Student: The target is bacterial 6-carboxy-5,6,7,8-tetrahydropterin synthase: MYKLSALQNFSSAHYLNDYNGDCARLHGHNWKVLVEVSAAKLDASGMAVDFKDLNEIAWKVIGKFDHQVINEIEPFKTINPTAENLARYFYEEIKNYLPDNVKMGKIGLWETEKYLVEYCEL

The starting nanobody, numbered sequentially along its chain, is: QVQLVESGGGLVQSGDSLRLSCTASGRTSGLRQMGWYRQAPGKRRELVADIRKNGKTNYADSVKGRFTISRDNTKDTVYLQMNSLKPEDTAVYYCNAFILGEGGDYWGKGTQVTVSS

Co-folded model of the target and the binder:
């Protein structure tokens, strides 16, 4: 079993509905995303997955939020854009683009450099 | 190396239907998604619909219930059935393909759809 990870960064703003505090107002973050996948076997070139492909897949999903207000992009027009909901969204959407021999592992999401939310399936 | 060719655009009246098609050719082994975007004069290009290799579809709210995206994987071809067309659907419609290992997104030249009242 091989596990591979790629890091992505994006900059965006959001606000949280139904929250009492500073997060209810529009504010920005430099987000960091860990995309972890796994594969059981290597290809003819000795790679489990090409990191170029993994980066392209990750950015296809994550990049649409870069330099945006997250609340203005589906599904976050109606779903509160918490770090937990973002991490789950990235997980489910990236999973849909993976090659057949590659399984989704986890998403790690830093809203700030201090705190990490991870999402995975059991 | 990858080419997207659209067809099926034209001039129609409000309430009419059109069917767009787009075929990807060349190095398409990494194809993961095909779809349609549109751009009206003075507006940003916006997503209309896409379909992933696993069959999952996505639609803009403005076209849900009226447009249907489908594909023929044997030809790397995507279709957009556009029913109940409105003047606000007037735009250039661009085929898009997401292809791994080829830099990601590819775009067709576009096809004009004009809906008169």
């Amino acid at each position: 079993m091989y596990k591979l990870s790629a890091l992505q960064n994006f900059s965006s703003a959001h606000y949280l509905n139904d929250y009492n505090g500073d997060c209810a107002r529009l504010h920005g973050h430099n987000w960091k995303v860990l995309v972890e996948v796994s594969a059981a076997k290597l290809d003819a070139s000795g790679m489990a997955v090409d990191f170029k492909d993994l980066n392209e897949i990750a950015w296809k999903v994550i990049g649409k939020f870069d330099h945006q207000v997250i609340n203005e992009i589906e599904p976050f027009k109606t779903i509160n854009p918490t770090a937990e909901n973002l991490a789950r969204y990235f997980y489910e959407e990236i999973k849909n683009y993976l090659p057949d021999n590659v399984k989704m592992g986890k998403i790690g999401l830093w809203e700030t450099e201090k705190y990490l939310v991870e999402y995975c399936e059991l | 190396q990858v080419q997207l060719v659209e067809s099926g655009g034209g001039l129609v009246q409000s309430g009419d239907s059109l069917r767009l098609s787009c075929t990807a050719s060349g190095r398409t082994s990494g194809l993961r998604q095909m779809g349609w975007y549109r751009q009206a004069p003075g507006k940003r290009r916006e997503l209309v619909a896409d379909i992933r290799k696993n069959g999952k579809t996505n639609y803009a709210d403005s076209v849900k219930g009226r447009f249907t995206i489908s594909r023929d994987n044997t030809k790397d071809t995507v279709y957009l059935q556009m029913n109940s067309l409105k003047p606000e659907d007037t735009a250039v419609y661009y085929c898009n393909a997401f292809i791994l290992g080829e830099g990601g997104d590819y775009w067709g030249k576009g096809t004009q759809v004009t809906v008169s009242s």

Tutor: All the structures and outcomes here are computed predictions, and real binding may differ.

Student: What does the first trial, R32Y in the binder's CDR1, do?

Tutor: It ranks about the same, so the starting sequence remains the working design. Like arginine, tyrosine hydrogen-bonds to the backbone of target Y97 and L98, and it also packs against Y97. But binder Q33 loses its hydrogen bond to Y97 and binder F98 stops packing there, so the gains and losses may cancel.

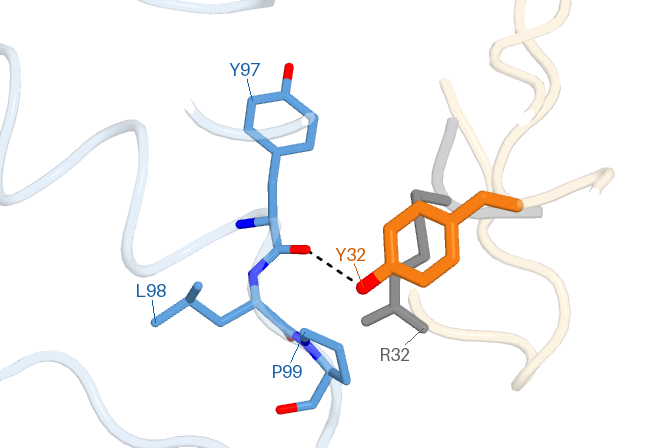
Binder R32Y is shown by target Y97, L98 and P99, with the old side chain gray, the new one orange and target residues blue. Dashes in these pictures mark polar contacts in a single prediction; the text counts only contacts that most of the models share.

Student: What about G101Y in CDR3?

Tutor: That is predicted to bind far worse, with no reliable placement on the target. Binder G101 hydrogen-bonds through its backbone to target E56. Glycine takes little room and allows unusual backbone angles, so tyrosine may crowd the site or distort the loop.

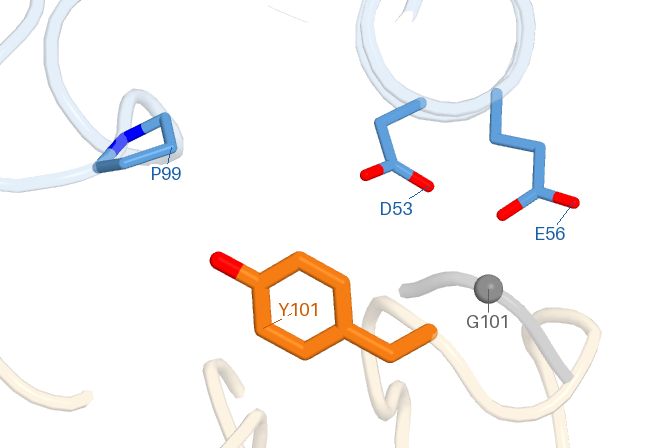
Binder G101Y appears with target D53, E56 and P99.

Student: And R32F?

Tutor: It ranks far worse and yields no trustworthy pose. Phenylalanine is tyrosine without the hydroxyl, so it cannot replace arginine's hydrogen bonds to the backbone of target Y97 and L98. Since tyrosine is tolerated, this position probably needs a hydrogen-bond donor.

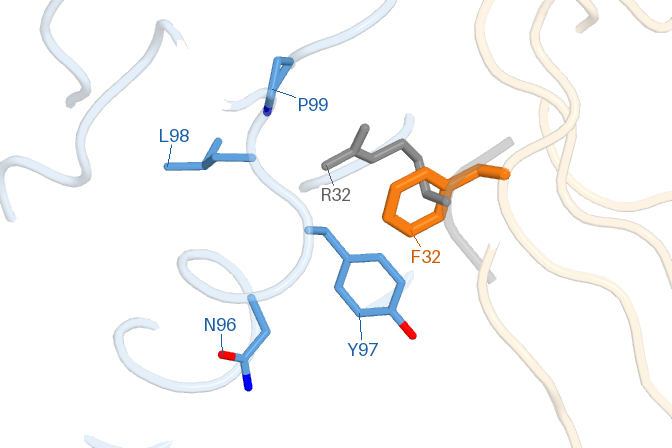
Binder R32F sits beside target N96, Y97, L98 and P99.

Student: How does Q33I in CDR1 fare together with L100Y in CDR3?

Tutor: The pair is predicted to bind far worse, and the arrangement becomes uncertain. Binder Q33 packs against target Y97 and donates or accepts a hydrogen bond there, which isoleucine's side chain cannot do. Binder L100 rests on target D53 and I57, where tyrosine may be too large. Either mutation could be responsible.

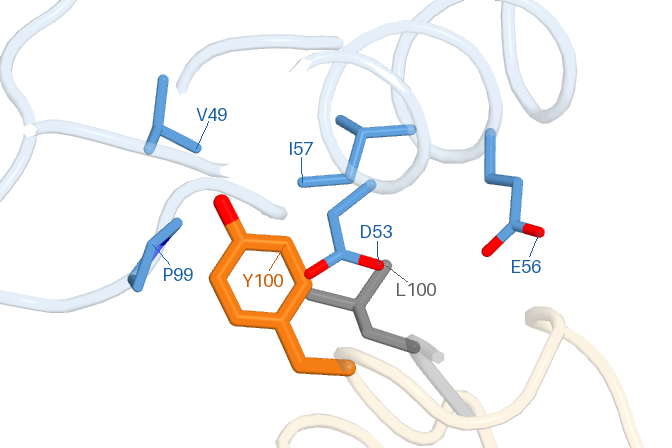
Binder L100Y is drawn with target V49, D53, E56, I57 and P99.

Student: What happens with I99N in CDR3?

Tutor: The ranking is essentially unchanged, and the working design keeps isoleucine. Both side chains only graze target E56, which may explain why going from hydrophobic to polar matters so little.

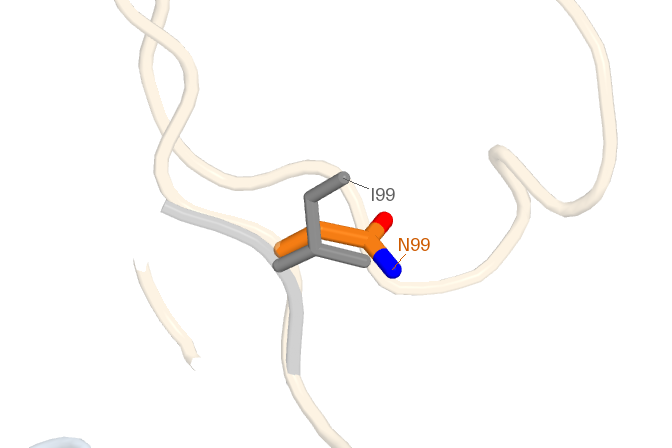
Binder I99N is shown with no target residue near enough to draw.

Student: Next is K53Y in CDR2 with G103M in CDR3.

Tutor: This ranks better, and both mutations enter the working design. Binder K53 has no consistent contact, whereas tyrosine lies against target P99 and D100, and aromatic rings pack well on proline. Binder N54 gains a backbone-to-backbone hydrogen bond with target N96, and binder N54 and K56 both now pack on that residue.

In CDR3, binder F98 loses its packing on target E56, and M103 makes no lasting contact where glycine brushes E56. The tyrosine looks like the source of the gain, but neither mutation is tested alone.

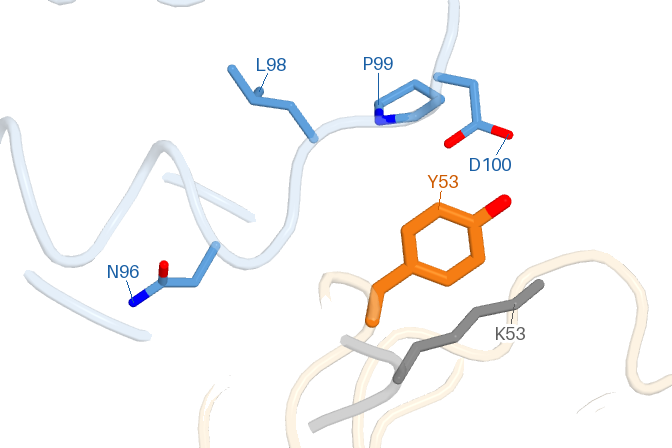
Binder K53Y is shown against target N96, L98, P99 and D100.

Student: What of F98D and G101R, both in CDR3?

Tutor: Predicted binding is far worse, with no credible pose. Binder F98 lies against target K60 and Y97, and aspartate gives up that broad nonpolar surface. Arginine might seem suited to the acidic target residues near position 101, but it replaces the glycine whose backbone bonds to target E56. Both changes could hurt.

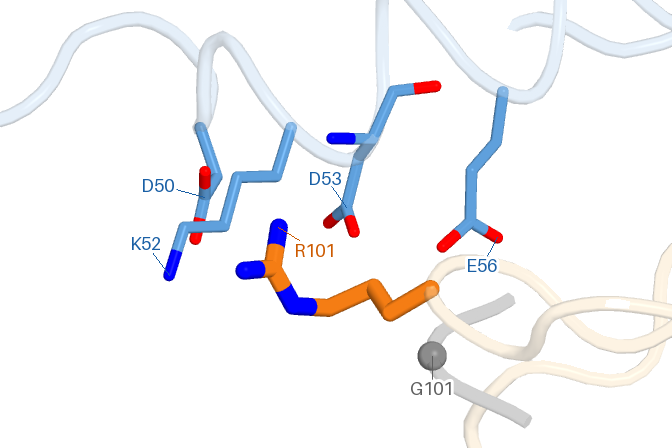
Binder G101R, overlaid on the earlier pose, appears with target D50, K52, D53 and E56.

Student: And R52G with Y53R, in CDR2?

Tutor: They rank far worse, and the binder finds no convincing position. Binder R52 forms a salt bridge with target E93 and packs on N96 and Y97, all beyond glycine's reach. Arginine at 53 also removes the ring from target P99 and D100. The two effects cannot be separated.

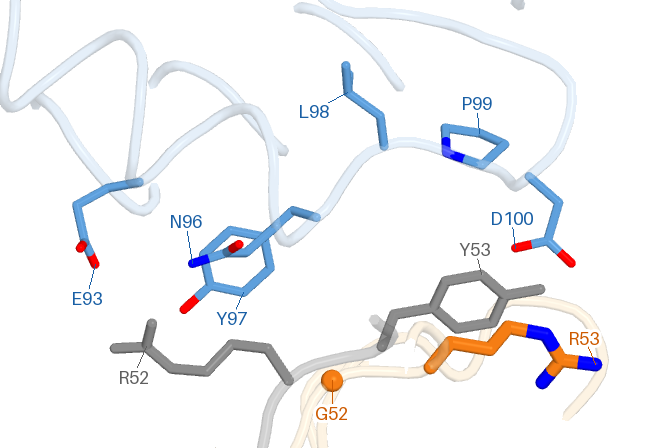
Binder R52G and Y53R are drawn with target E93, N96, Y97, L98, P99 and D100.

Student: How about Y53I with G101M?

Tutor: This variant is predicted to bind far worse and lacks a dependable pose. Isoleucine is hydrophobic, but may cover target P99 and D100 less well than a flat ring. Methionine displaces the glycine beside target E56, which could be enough by itself, given G101Y.

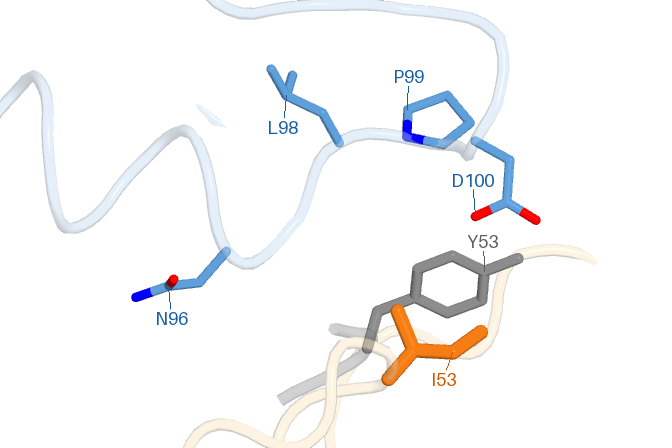
Binder Y53I, placed on the earlier pose, is shown with target N96, L98, P99 and D100.

Student: What does L31I in CDR1 do?

Tutor: It ranks better and joins the working design. Neither leucine nor isoleucine makes a persistent contact with the target, so the contacts do not explain the gain. The branched side chain might help shape the loop carrying binder R32 and Q33, but that is a guess.

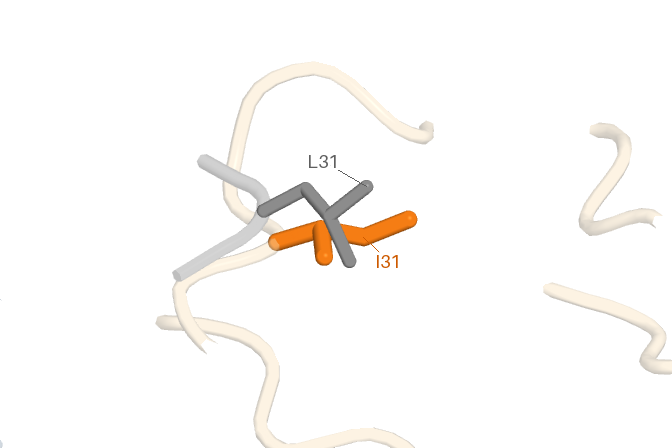
Binder L31I is shown without target residues, as none lies close enough.

Student: What follows from N54P in CDR2 plus G101Y?

Tutor: A far worse ranking, with the placement unresolved. Binder N54 packs on target N96 and hydrogen-bonds to it through both backbone and side chain. Proline has neither a backbone NH nor a polar side chain. Still, G101Y is damaging alone in the starting design, so the proline's cost is unknown.

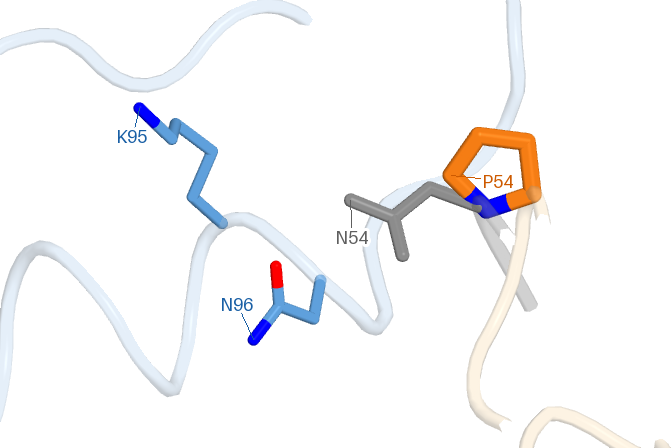
Binder N54P is superposed on the earlier pose beside target K95 and N96.

Student: And R32L with F98T?

Tutor: Together they are predicted to bind far worse, leaving no clear pose. In the working design, binder R32 packs on target Y97 and hydrogen-bonds to its backbone. Leucine lacks a donor, just as phenylalanine does. Threonine, meanwhile, is probably too small to replace binder F98 against target K60 and Y97. Either loss may suffice.

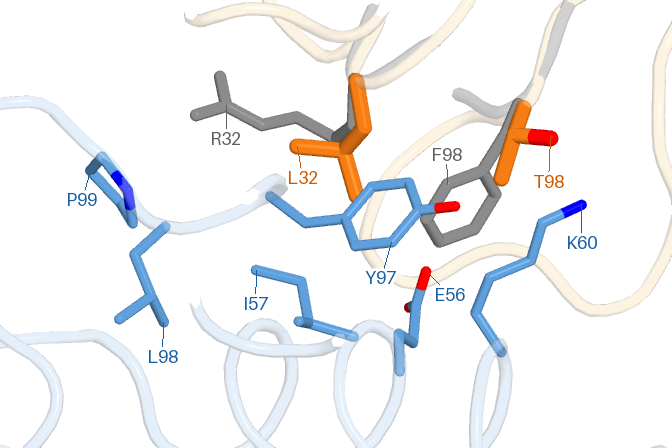
Binder R32L and F98T, set on the earlier pose, appear with target E56, I57, K60, Y97, L98 and P99.

Student: How does K56Q in CDR2 do alongside L100R?

Tutor: The combination ranks far worse, and its docking is unreliable. Binder K56 packs on target N96, which glutamine could plausibly do too. Binder L100 now nestles against target D53, E56 and I57. Arginine would complement the acids in charge, but may fit poorly against I57. I suspect L100R more, though the trial does not isolate it.

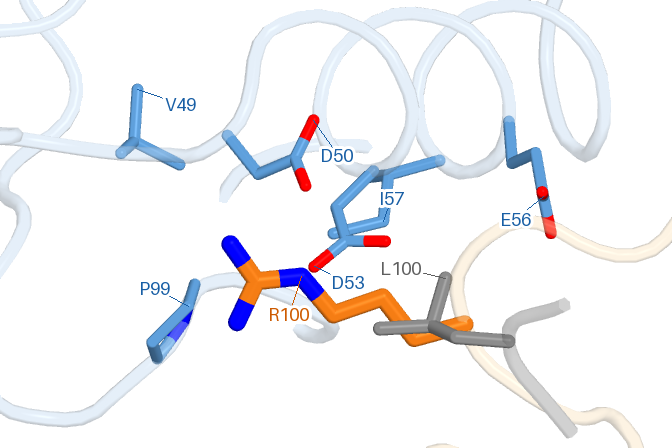
Binder L100R is overlaid on the earlier pose among target V49, D50, D53, E56, I57 and P99.

Student: What about R52E with G101S?

Tutor: Binding is predicted to be far worse, and no pose is well supported. Glutamate at binder position 52 would face target E93 with a like charge in place of the salt bridge. Even a small serine might disturb the backbone bond from binder G101 to target E56, but the accompanying charge reversal prevents us from telling.

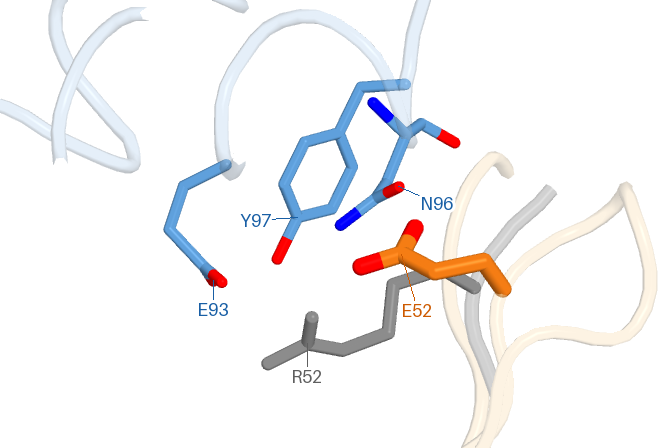
Binder R52E, mapped onto the earlier pose, is shown with target E93, N96 and Y97.

Student: And G101L alone?

Tutor: It ranks far worse, with no settled position on the target. Leucine and tyrosine now each do harm as single mutations here. This supports the idea that the backbone approach to target E56 needs glycine's small size or flexibility.

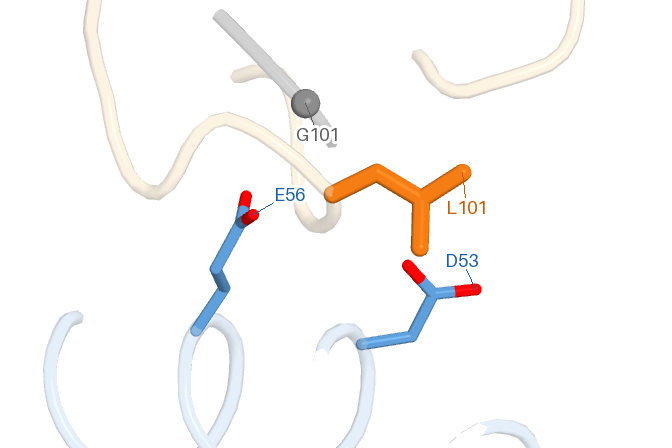
Binder G101L is laid over the earlier pose next to target D53 and E56.

Student: What comes of F98V with E102M in CDR3?

Tutor: They are predicted to bind far worse, and the geometry is left in doubt. Valine stays hydrophobic but has less reach than binder F98 toward target K60 and Y97. Binder E102 only skims target E56, so losing the ring seems the likelier cause, although methionine may contribute.

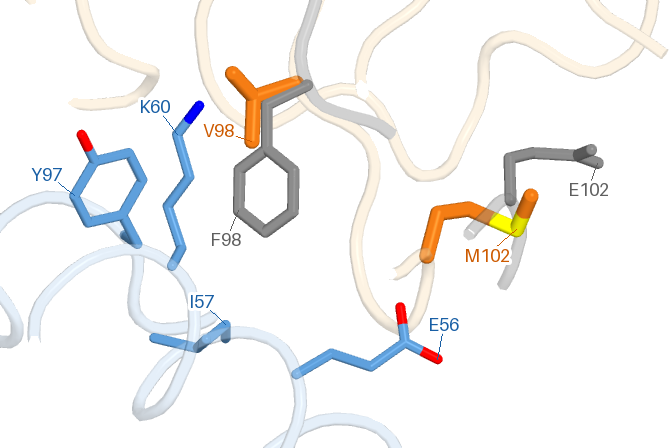
Binder F98V and E102M, fitted onto the earlier pose, are drawn with target E56, I57, K60 and Y97.

Student: How does R32Y behave when paired with Y53I?

Tutor: This pairing ranks far worse and gives no reliable complex. By now, binder Y53 packs on target Y97, P99 and D100, hydrogen-bonds to D100 and shares a backbone hydrogen bond with N96. Isoleucine removes both ring and hydroxyl. R32Y is neutral in the starting design, which points toward Y53I, but replacing the arginine against target Y97 may cost more in this background.

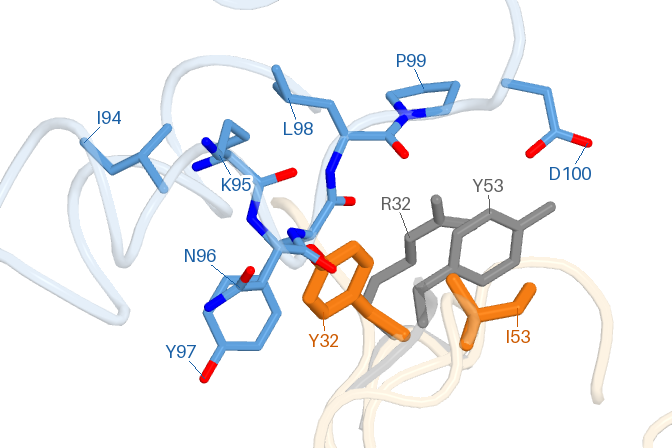
Binder R32Y and Y53I are superposed on the earlier pose along target residues I94 to D100.

Student: What about R52L with G101N?

Tutor: The prediction is far worse binding, without a believable pose. Leucine might preserve some of binder R52's packing on target N96 and Y97, but cannot form the salt bridge to E93. Asparagine often takes backbone angles similar to glycine's, yet adds bulk near target E56. The blame cannot be assigned to one.

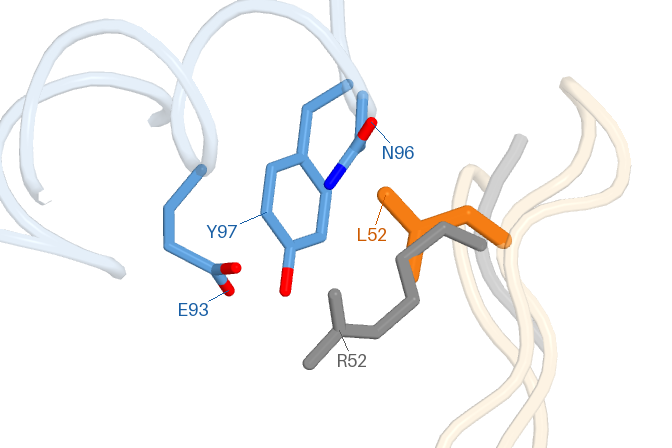
Binder R52L, positioned using the earlier pose, appears with target E93, N96 and Y97.

Student: And R52N with N54D?

Tutor: These rank far worse, with the binder's location again unclear. Asparagine at 52 is short and neutral, so the salt bridge to target E93 would go. Aspartate at 54 keeps asparagine's shape, but loses a side-chain donor beside target N96 and adds negative charge. Either or both may matter.

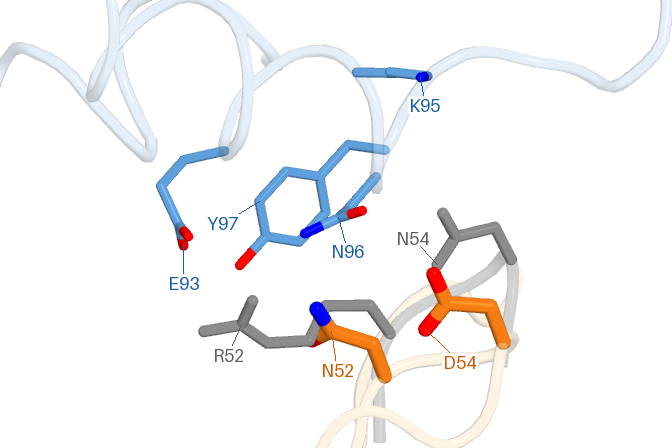
Binder R52N and N54D are shown with target E93, K95, N96 and Y97.

Student: Which design is best overall?

Tutor: The one carrying L31I, K53Y and G103M. It ranks far better than the start, though its predicted interface is only moderately confident.

Its sequence is: QVQLVESGGGLVQSGDSLRLSCTASGRTSGIRQMGWYRQAPGKRRELVADIRYNGKTNYADSVKGRFTISRDNTKDTVYLQMNSLKPEDTAVYYCNAFILGEMGDYWGKGTQVTVSS

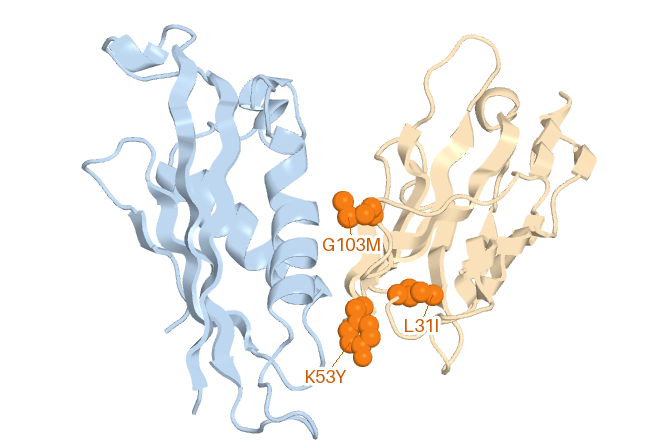
The whole final complex shows the target in pale blue, the binder in pale orange and the side chains that differ from the start as orange spheres.

Student: So what does this target want from a binder?

Tutor: The predictions favor surrounding target Y97 and gripping the neighboring helix and loop. In CDR1, that means a hydrogen-bond donor at binder position 32 for the target backbone, with Q33 bonding to Y97's side. In CDR2, they favor a long, positive R52 for target E93, a tyrosine at 53 over target P99 and D100, and polar N54 at target N96, where binder K56 also packs.

In CDR3, they favor aromatic F98 against target K60 and Y97, aliphatic L100 against target I57, and glycine at 101 beside target E56. Binder D105, never varied, supplies a salt bridge to target K60. Away from the contacts, isoleucine is preferred to leucine at binder position 31.

The clearest things to avoid are bulk at binder position 101 and a side chain with no donor at 32. Replacing binder R52, Y53, F98 or L100 also looks risky, though that evidence comes entirely from paired mutations.